# A minibinder against a hemerythrin-like domain-containing protein

The binder covered a largely nonpolar surface of a hemerythrin-like domain-containing protein from Dikarya, formed by helices and an adjoining loop and bordered by basic side chains.

Target sequence: MVRISEAIKNDHRLLREYHDLVLNSPDTDSSTRWGNKFTWELARYAVAEELVVYPALEGFIDHGSIMADKDRREHQEIKEQLFKFQNMSAQDPEFRPTLEDIMDRLNRHISEEEDEDLASLESVIQEDESESLGKKFERTKMFVPTRAHPHAPKEPIFESVVSFMEAPLDRLEDMMRRFPEEREYAEAGIS

Starting binder, 63 residues: ETEQQKAFYEIYSDFEKLAKKNGNKFTEEEFKKVYERLKKIAPDEEDLEIMIGIIKYFYKLLR

Structure prediction before any mutation:
């Protein structure tokens, strides 16, 4: 069983690795496909933190709502930029500036979260509580169907995961090409 | 897990279609129908709570 802080730190590490793969890709097609993977994982991570971690801060930490609300604001800023990014390819002139803006915000969020929020949470909860949160976080990510979704009220951007699961067989091959192939993960050293 | 994801996504897709048809508003009866469907596919109470939480999260975004 994995503690909540370990589960989240692992996601933080993977998000940084996906970002680096976008930048270090050999061509615009590979860069776009790693960008799609980055978008997918960041969106799932953000929703899972908002559903699992931030309520835990509020429930376990004295004045934890101040901490959780700060994190929610940081997430909102990231999700707004991610919504723009998810509609781009590496050929777009705004692709890289938008990605770097996301990473600047994400890196600040990660630093504060790992050094303060997660440390505080782990200091007040028992091992079994931490492992329960970690399990809930991972299972929540597994079910999250969405890409980035700003608080725009008109129509949610429904996630390619849902489209993938409902797509006719002949479209699944095209959708699978939107993400890095298995050999690309292996070449990158990502399990 | 893939079978569980597929079952949940079918219910989520129906929820999404109904929300679009109803102008992003749900009645208590419509939510109860979604809940009953989730109860049938969730393997335990923890997964049911997770699935409900996700539905509620995205419903807040529709409003």
């Amino acid at each position: 069983m994995v503690r909540i802080s370990e589960a989240i730190k692992n996601d933080h590490r993977l998000l940084r690795e996906y970002h680096d793969l976008v930048l270090n890709s050999p061509d615009t097609d590979s860069s776009t496909r790693w960008g799609n993977k980055f978008t997918w994982e960041l969106a799932r991570y953000a929703v899972a933190e908002e559903l699992v971690v931030y309520p835990a801060l509020e429930g376990f930490i004295d004045h934890g709502s101040i901490m959780a609300d700060k994190d929610r604001r940081e997430h909102q800023e990231i999700k707004e930029q991610l919504f723009k990014f998810q509609n781009m390819s590496a050929q777009d002139p705004e692709f890289r500036p938008t990605l770097e803006d996301i990473m600047d915000r994400l890196n600040r969020h990660i630093s504060e979260e790992e050094d303060e929020d997660l440390a505080s949470l782990e200091s007040v909860i028992q091992e079994d509580e931490s492992e329960s949160l970690g399990k809930k976080f991972e299972r929540t990510k597994m079910f999250v169907p969405t890409r980035a979704h700003p608080h725009a009220p008109k129509e949610p951007i429904f996630e390619s995961v849902v489209s993938f699961m409902e797509a006719p067989l002949d479209r699944l091959e095209d959708m699978m090409r939107r993400f890095p192939e298995e050999r690309e993960y292996a070449e990158a050293g990502i399990s | 897990e893939t079978e569980q994801q597929k079952a949940f996504y079918e219910i989520y897709s129906d929820f999404e279609k109904l929300a679009k048809k109803n102008g992003n508003k749900f009645t208590e009866e419509e939510f109860k129908k979604v809940y009953e469907r989730l109860k049938k596919i969730a393997p335990d109470e923890e997964d049911l709570e997770i699935m409900i939480g996700i539905i509620k999260y995205f419903y807040k975004l529709l409003r």

In the starting model, binder helices 1 and 3 surrounded target Phe143. Helix 1 continued along the target loop bearing Pro145 and Phe158, while helix 3 reached target Arg139 and Glu50. All structures and binding effects described here, however plausible, were computed rather than measured. Each mutant was compared with the parent sequence, meaning the best design up to that point.

## The two contacting helices

When F58A was introduced into the starting binder, predicted binding was essentially unchanged. Phe58 in helix 3 had rested against target Val144, Pro145 and Thr146, whereas alanine made no lasting contact and the binder shifted. The ring appeared dispensable in this setting, but the mutation was not kept.

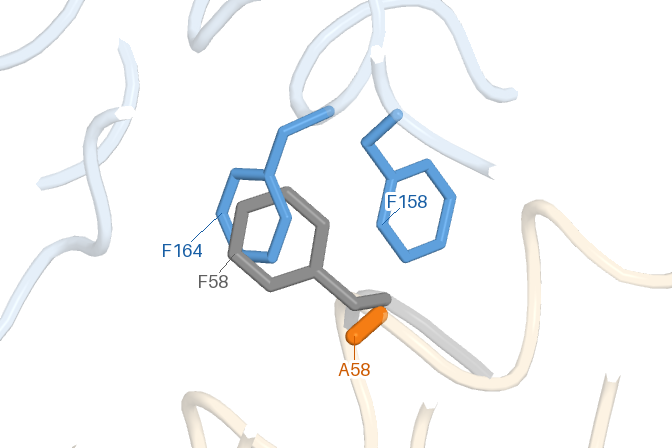
F58A near target Phe158 and Phe164, with the old binder laid onto the new pose, the old side chain gray, the new one orange and target residues blue. Dashes in these pictures mark polar contacts in a single prediction; the description keeps to bonds found in a majority of the models.

Taken alone, E16L gave a mutant predicted to bind more tightly than the parent sequence. Glu16 in helix 1 had lain against target Phe158, and leucine met target Val162 instead. A nonpolar side chain probably suited this hydrophobic stretch better than a carboxylate, even though binder Ser13 lost its hydrogen bond to target Glu166. E16L was carried forward.

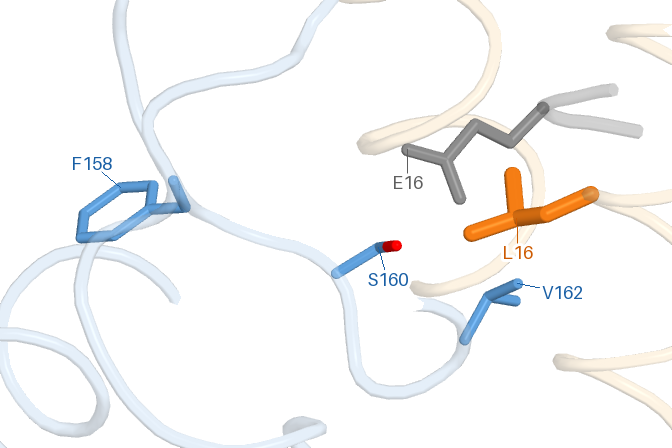
E16L with target Phe158, Ser160 and Val162.

The computed interface for F8R+D47M+I50V+I54P was far worse than that of the parent sequence. Binder Phe8, Asp47 and Ile54 had all touched target Phe143, Asp47 had paired with target Arg139, and Ile50 had lain along the same target helix. The mutant could not be placed reliably, so its contacts were unknown. A proline within helix 3 and a charge in the nonpolar cluster were plausible causes, but no mutation was isolated. The set was discarded.

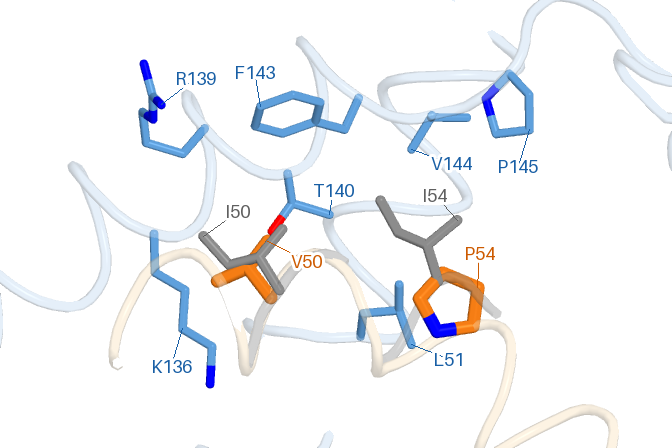
I54P and I50V, with the mutant laid onto the earlier pose, near target Lys136, Arg139, Thr140, Phe143 and Val144.

The binder with Y9F was predicted to be comparable to the parent sequence. Tyr9 in helix 1 had hydrogen-bonded to the backbone of target Val144 and touched target Pro145 and Met165. Phenylalanine, in a shifted pose, met target Phe143, Pro145, Pro153 and Ile157. New nonpolar contacts may have offset the lost hydrogen bond, and Tyr9 was retained.

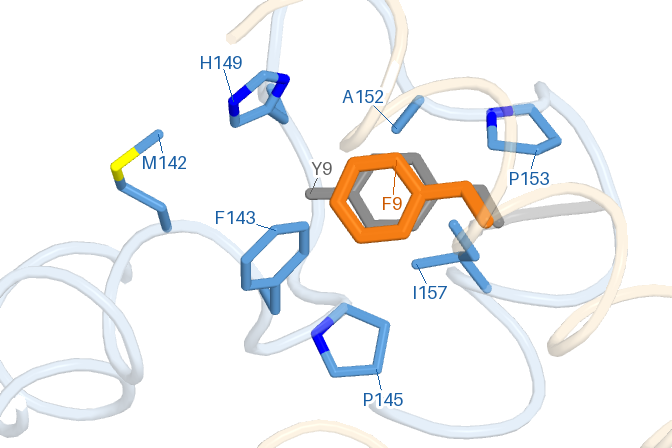
Y9F with target Phe143, Pro145, Pro153 and Ile157.

## The acidic rim and the loop-facing side of helix 1

Modelled in complex with the target, the E49R mutant seemed a weaker binder. Glu49 in helix 3 had only grazed target Lys136, and arginine found no steady partner. The pose moved, and binder Glu46 lost its salt bridge to target Lys135. A positive charge was probably unfavorable beside these lysines, and Glu49 stayed.

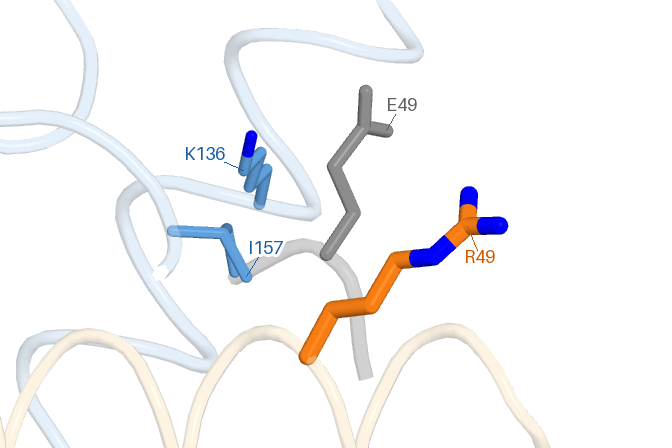
E49R with target Lys136 and Ile157.

Introducing E10K left predicted binding about where it had been. Glu10 in helix 1 had brushed target Met165, and lysine made no persistent contact. This peripheral position seemed to tolerate either charge, and the parent sequence was kept.

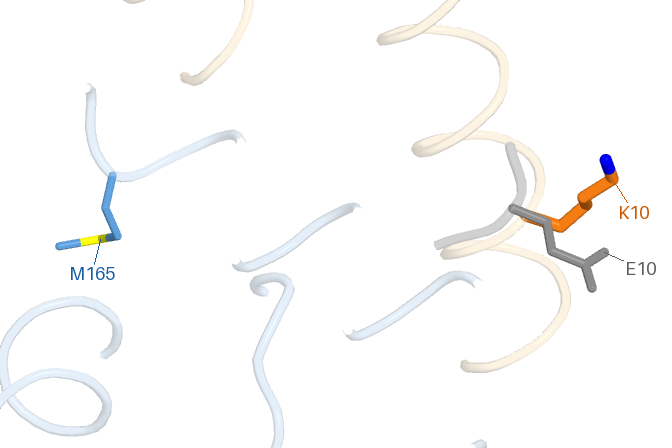
E10K with target Met165.

On its own, Y12F was expected to give about the same binding as the parent sequence. Tyr12 in helix 1 had touched target Pro145, and phenylalanine also reached target Phe158 and Phe164 as the binder shifted. The hydroxyl appeared unnecessary, yet the added contacts brought no clear gain, so the mutation was not adopted.

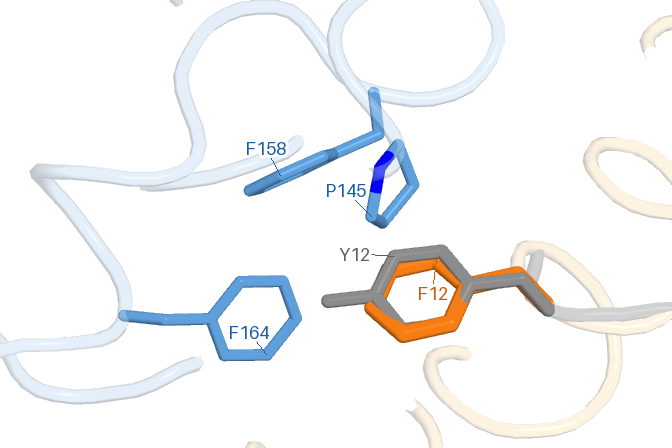
Y12F with target Pro145, Phe158 and Phe164, the old binder laid onto the new pose.

## Helix 3 and the chain ends

The predicted interface for Q4E+G53D+F58Y+R63Q was better than that of the parent sequence. In helix 3, Asp53 lay against target Leu51, which glycine had scarcely reached. Binder Glu4 and Tyr58 kept their predecessors' contacts with target Phe143 and Pro145, respectively, and terminal residue 63 still had no steady partner. The shifted pose also brought binder Ile50 onto target Phe143. Replacing a helical glycine may have helped, but no single mutation could be credited. All four were carried forward.

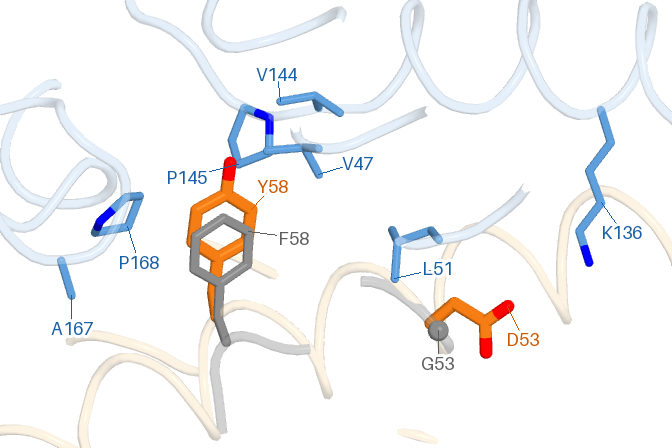
F58Y and G53D with target Val47, Leu51, Val144 and Pro145.

The binder with I50Y was predicted to be weaker than this new parent sequence. Ile50 had fitted against target Lys136, Arg139, Thr140 and Phe143, but tyrosine reached only the first two. A salt bridge between binder Glu49 and target Lys136 also disappeared. The ring was probably too bulky for the site, and Ile50 was retained.

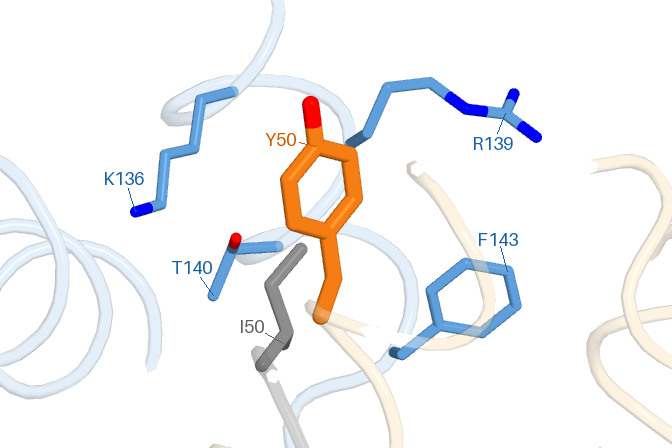
I50Y with target Lys136, Arg139, Thr140 and Phe143.

In the modelled complex, the L61A mutant appeared to bind more strongly. Leu61, near the end of helix 3, had held no steady contact in the parent sequence, whereas alanine settled against target Phe164 in a shifted pose. The smaller side chain may have allowed a closer approach in this background. L61A was carried forward.

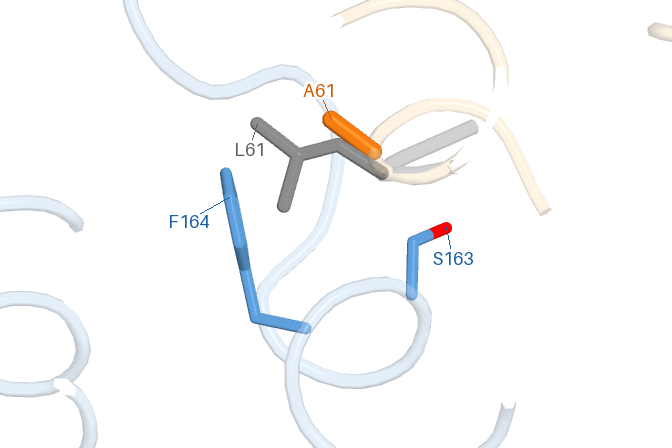
L61A with target Ser163 and Phe164, the old binder laid onto the new pose.

When M51Q was introduced, predicted binding weakened greatly. Binder Met51 in helix 3 had pressed against target Phe143, but glutamine hardly touched the ring and the binder adopted a different pose. Because the two side chains are similar in size, the likely cause was a polar amide in a hydrophobic cluster. Met51 stayed.

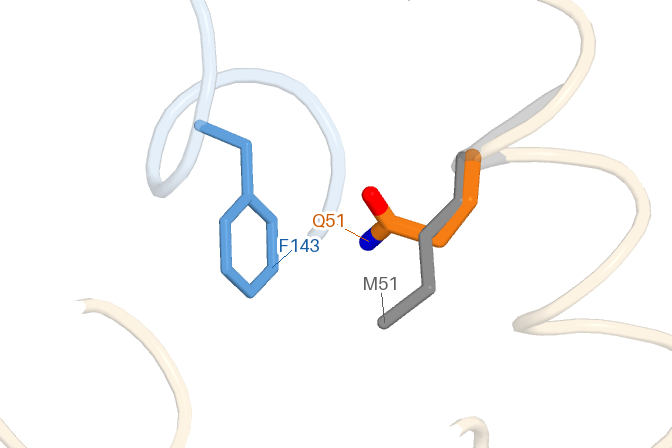
M51Q with target Phe143, the old binder laid onto the new pose.

Taken alone, D47N was predicted to loosen binding. Binder Asp47 in helix 3 had formed a salt bridge with target Arg139 and touched target Phe143, while asparagine offered only a hydrogen bond to the arginine. Binder Asp44 took up a salt bridge with that arginine, apparently without making up the loss. This suggested that the charge mattered at position 47 itself, and Asp47 was kept.

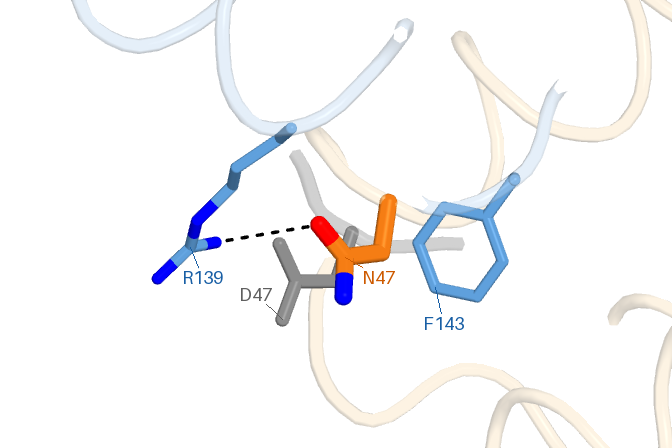
D47N with target Arg139 and Phe143.

The computed interface for E1M+Y9F+S13D+A61L was about equal to that of the parent sequence. Binder Glu1 had hydrogen-bonded to target His149 and His151, whereas methionine merely grazed target Arg147. Binder Phe9 lost the tyrosine's hydrogen bond to the backbone of target Met142 but added contacts with target Val144 and Arg147. Binder Asp13 had no steady partner, and Leu61 traded target Phe164 for glancing contacts with Val162 and Met165. Gains and losses may have cancelled, or each may have been small. The set was not adopted.

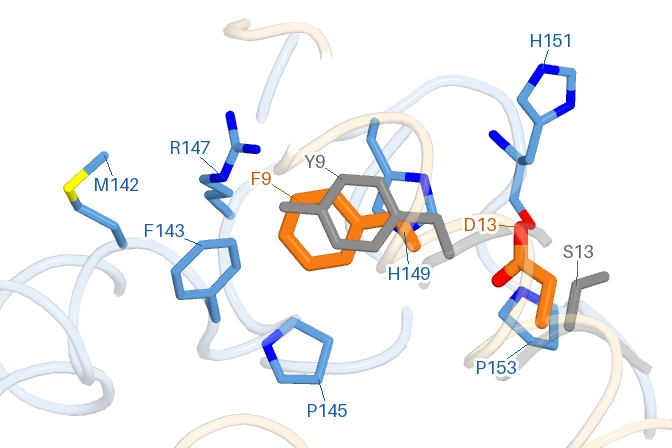
Y9F and S13D with target Met142, Phe143, Pro145, Arg147 and Pro153.

## Polar and aromatic positions across the helices

The binder with S13D alone was also predicted to match the parent sequence. Ser13 in helix 1 had only skimmed target Pro153, and aspartate made no lasting contact. The position seemed to contribute little, and serine was retained.

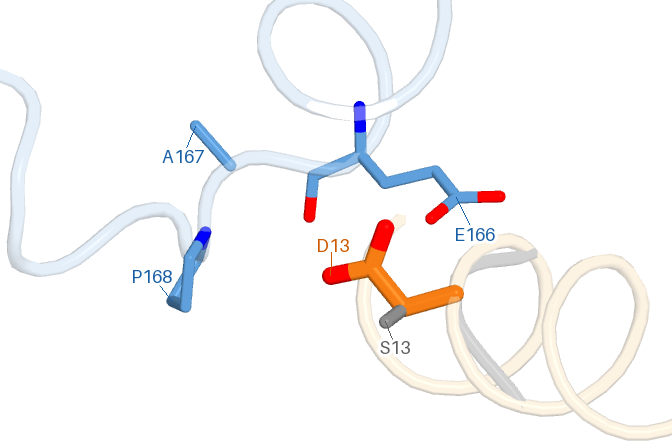
S13D with target Glu166, Ala167 and Pro168, the old binder laid onto the new pose.

Modelled with the target, the D47F mutant seemed a far weaker binder. Phenylalanine still touched target Arg139 and Phe143 but could not replace the aspartate's salt bridge. Binder Asp44 and Glu46 both paired with the arginine instead, without rescuing the prediction. As with D47N, the lost charge probably mattered, and added bulk may have explained the larger penalty. The mutation was discarded.

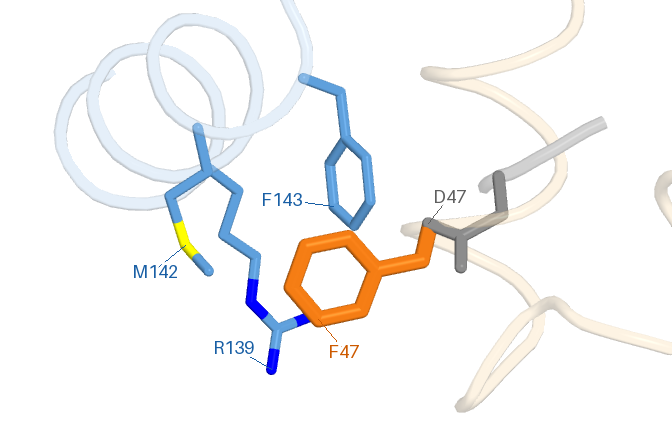
D47F with target Arg139, Met142 and Phe143.

Introducing F31V weakened predicted binding. Neither phenylalanine nor valine at this helix 2 position made steady contact with the target, so the contacts did not explain the result. The larger ring may have supported the binder's own fold, and Phe31 was kept.

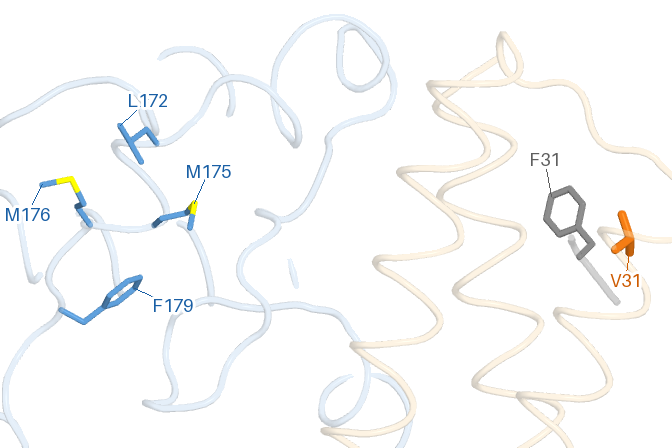
F31V with target Leu172, Met175, Met176 and Phe179.

By itself, Y57F was expected to give looser binding than the parent sequence. Both rings at this helix 3 position lay against target Val47, Glu50 and Leu51, but only tyrosine hydrogen-bonded to target Glu50 and Lys79. Binder Asp53 also lost its contact with target Leu51. The hydroxyl probably anchored this part of the helix, and Tyr57 was retained.

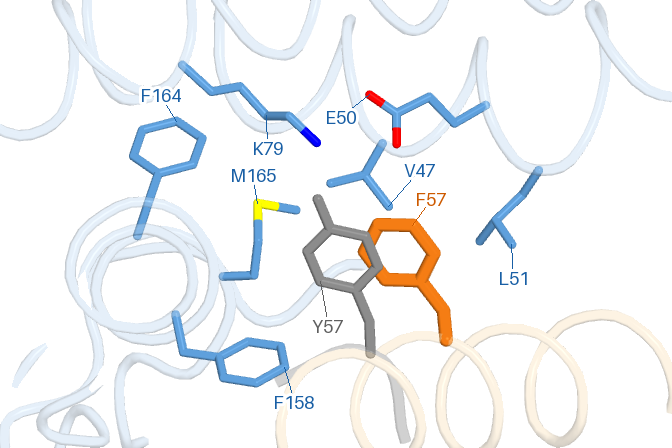
Y57F with target Val47, Glu50, Leu51 and Lys79.

## The interface as a whole

The best design carried Q4E+E16L+G53D+F58Y+L61A+R63Q. It was predicted to bind far better than the starting binder, and its interface was modelled with confidence.

Final sequence: ETEEQKAFYEIYSDFLKLAKKNGNKFTEEEFKKVYERLKKIAPDEEDLEIMIDIIKYYYKALQ

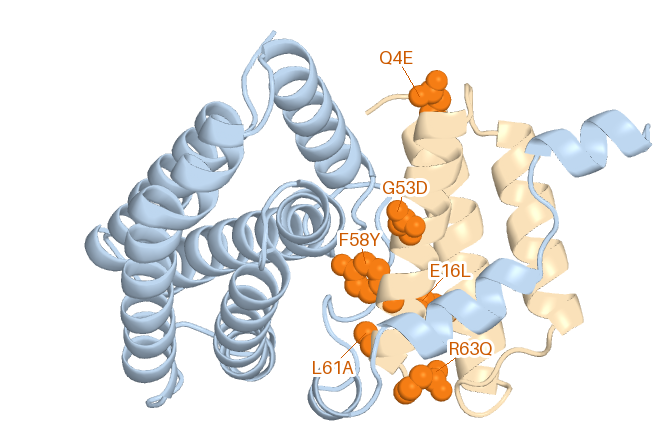
The final complex, with the target pale blue, the binder pale orange and the side chains that differ from the start as orange spheres.

The predictions favored a nonpolar cluster around target Phe143 and its helix, supplied by binder Phe8, Ile50, Met51 and Ile54. Single mutants supported a hydrophobic side chain at 51 and a compact aliphatic one at 50, while positions 8 and 54 were tested only in combination. Two polar anchors were also favored: a carboxylate at binder position 47 for target Arg139, and a tyrosine at 57 for target Glu50 and Lys79.

Elsewhere on the binder, the models preferred leucine to glutamate at 16 and, as a single change, alanine to leucine at 61. Glu4, Asp53, Tyr58 and Gln63 were supported only as a group, and positions 9, 10, 12, 13 and 58 tolerated the substitutions tried. The predictions argued against a polar residue at 51, a bulky ring at 50, loss of the charge at 47 or the hydroxyl at 57, a positive charge at 49, a smaller residue at 31 and, less directly, a proline within helix 3.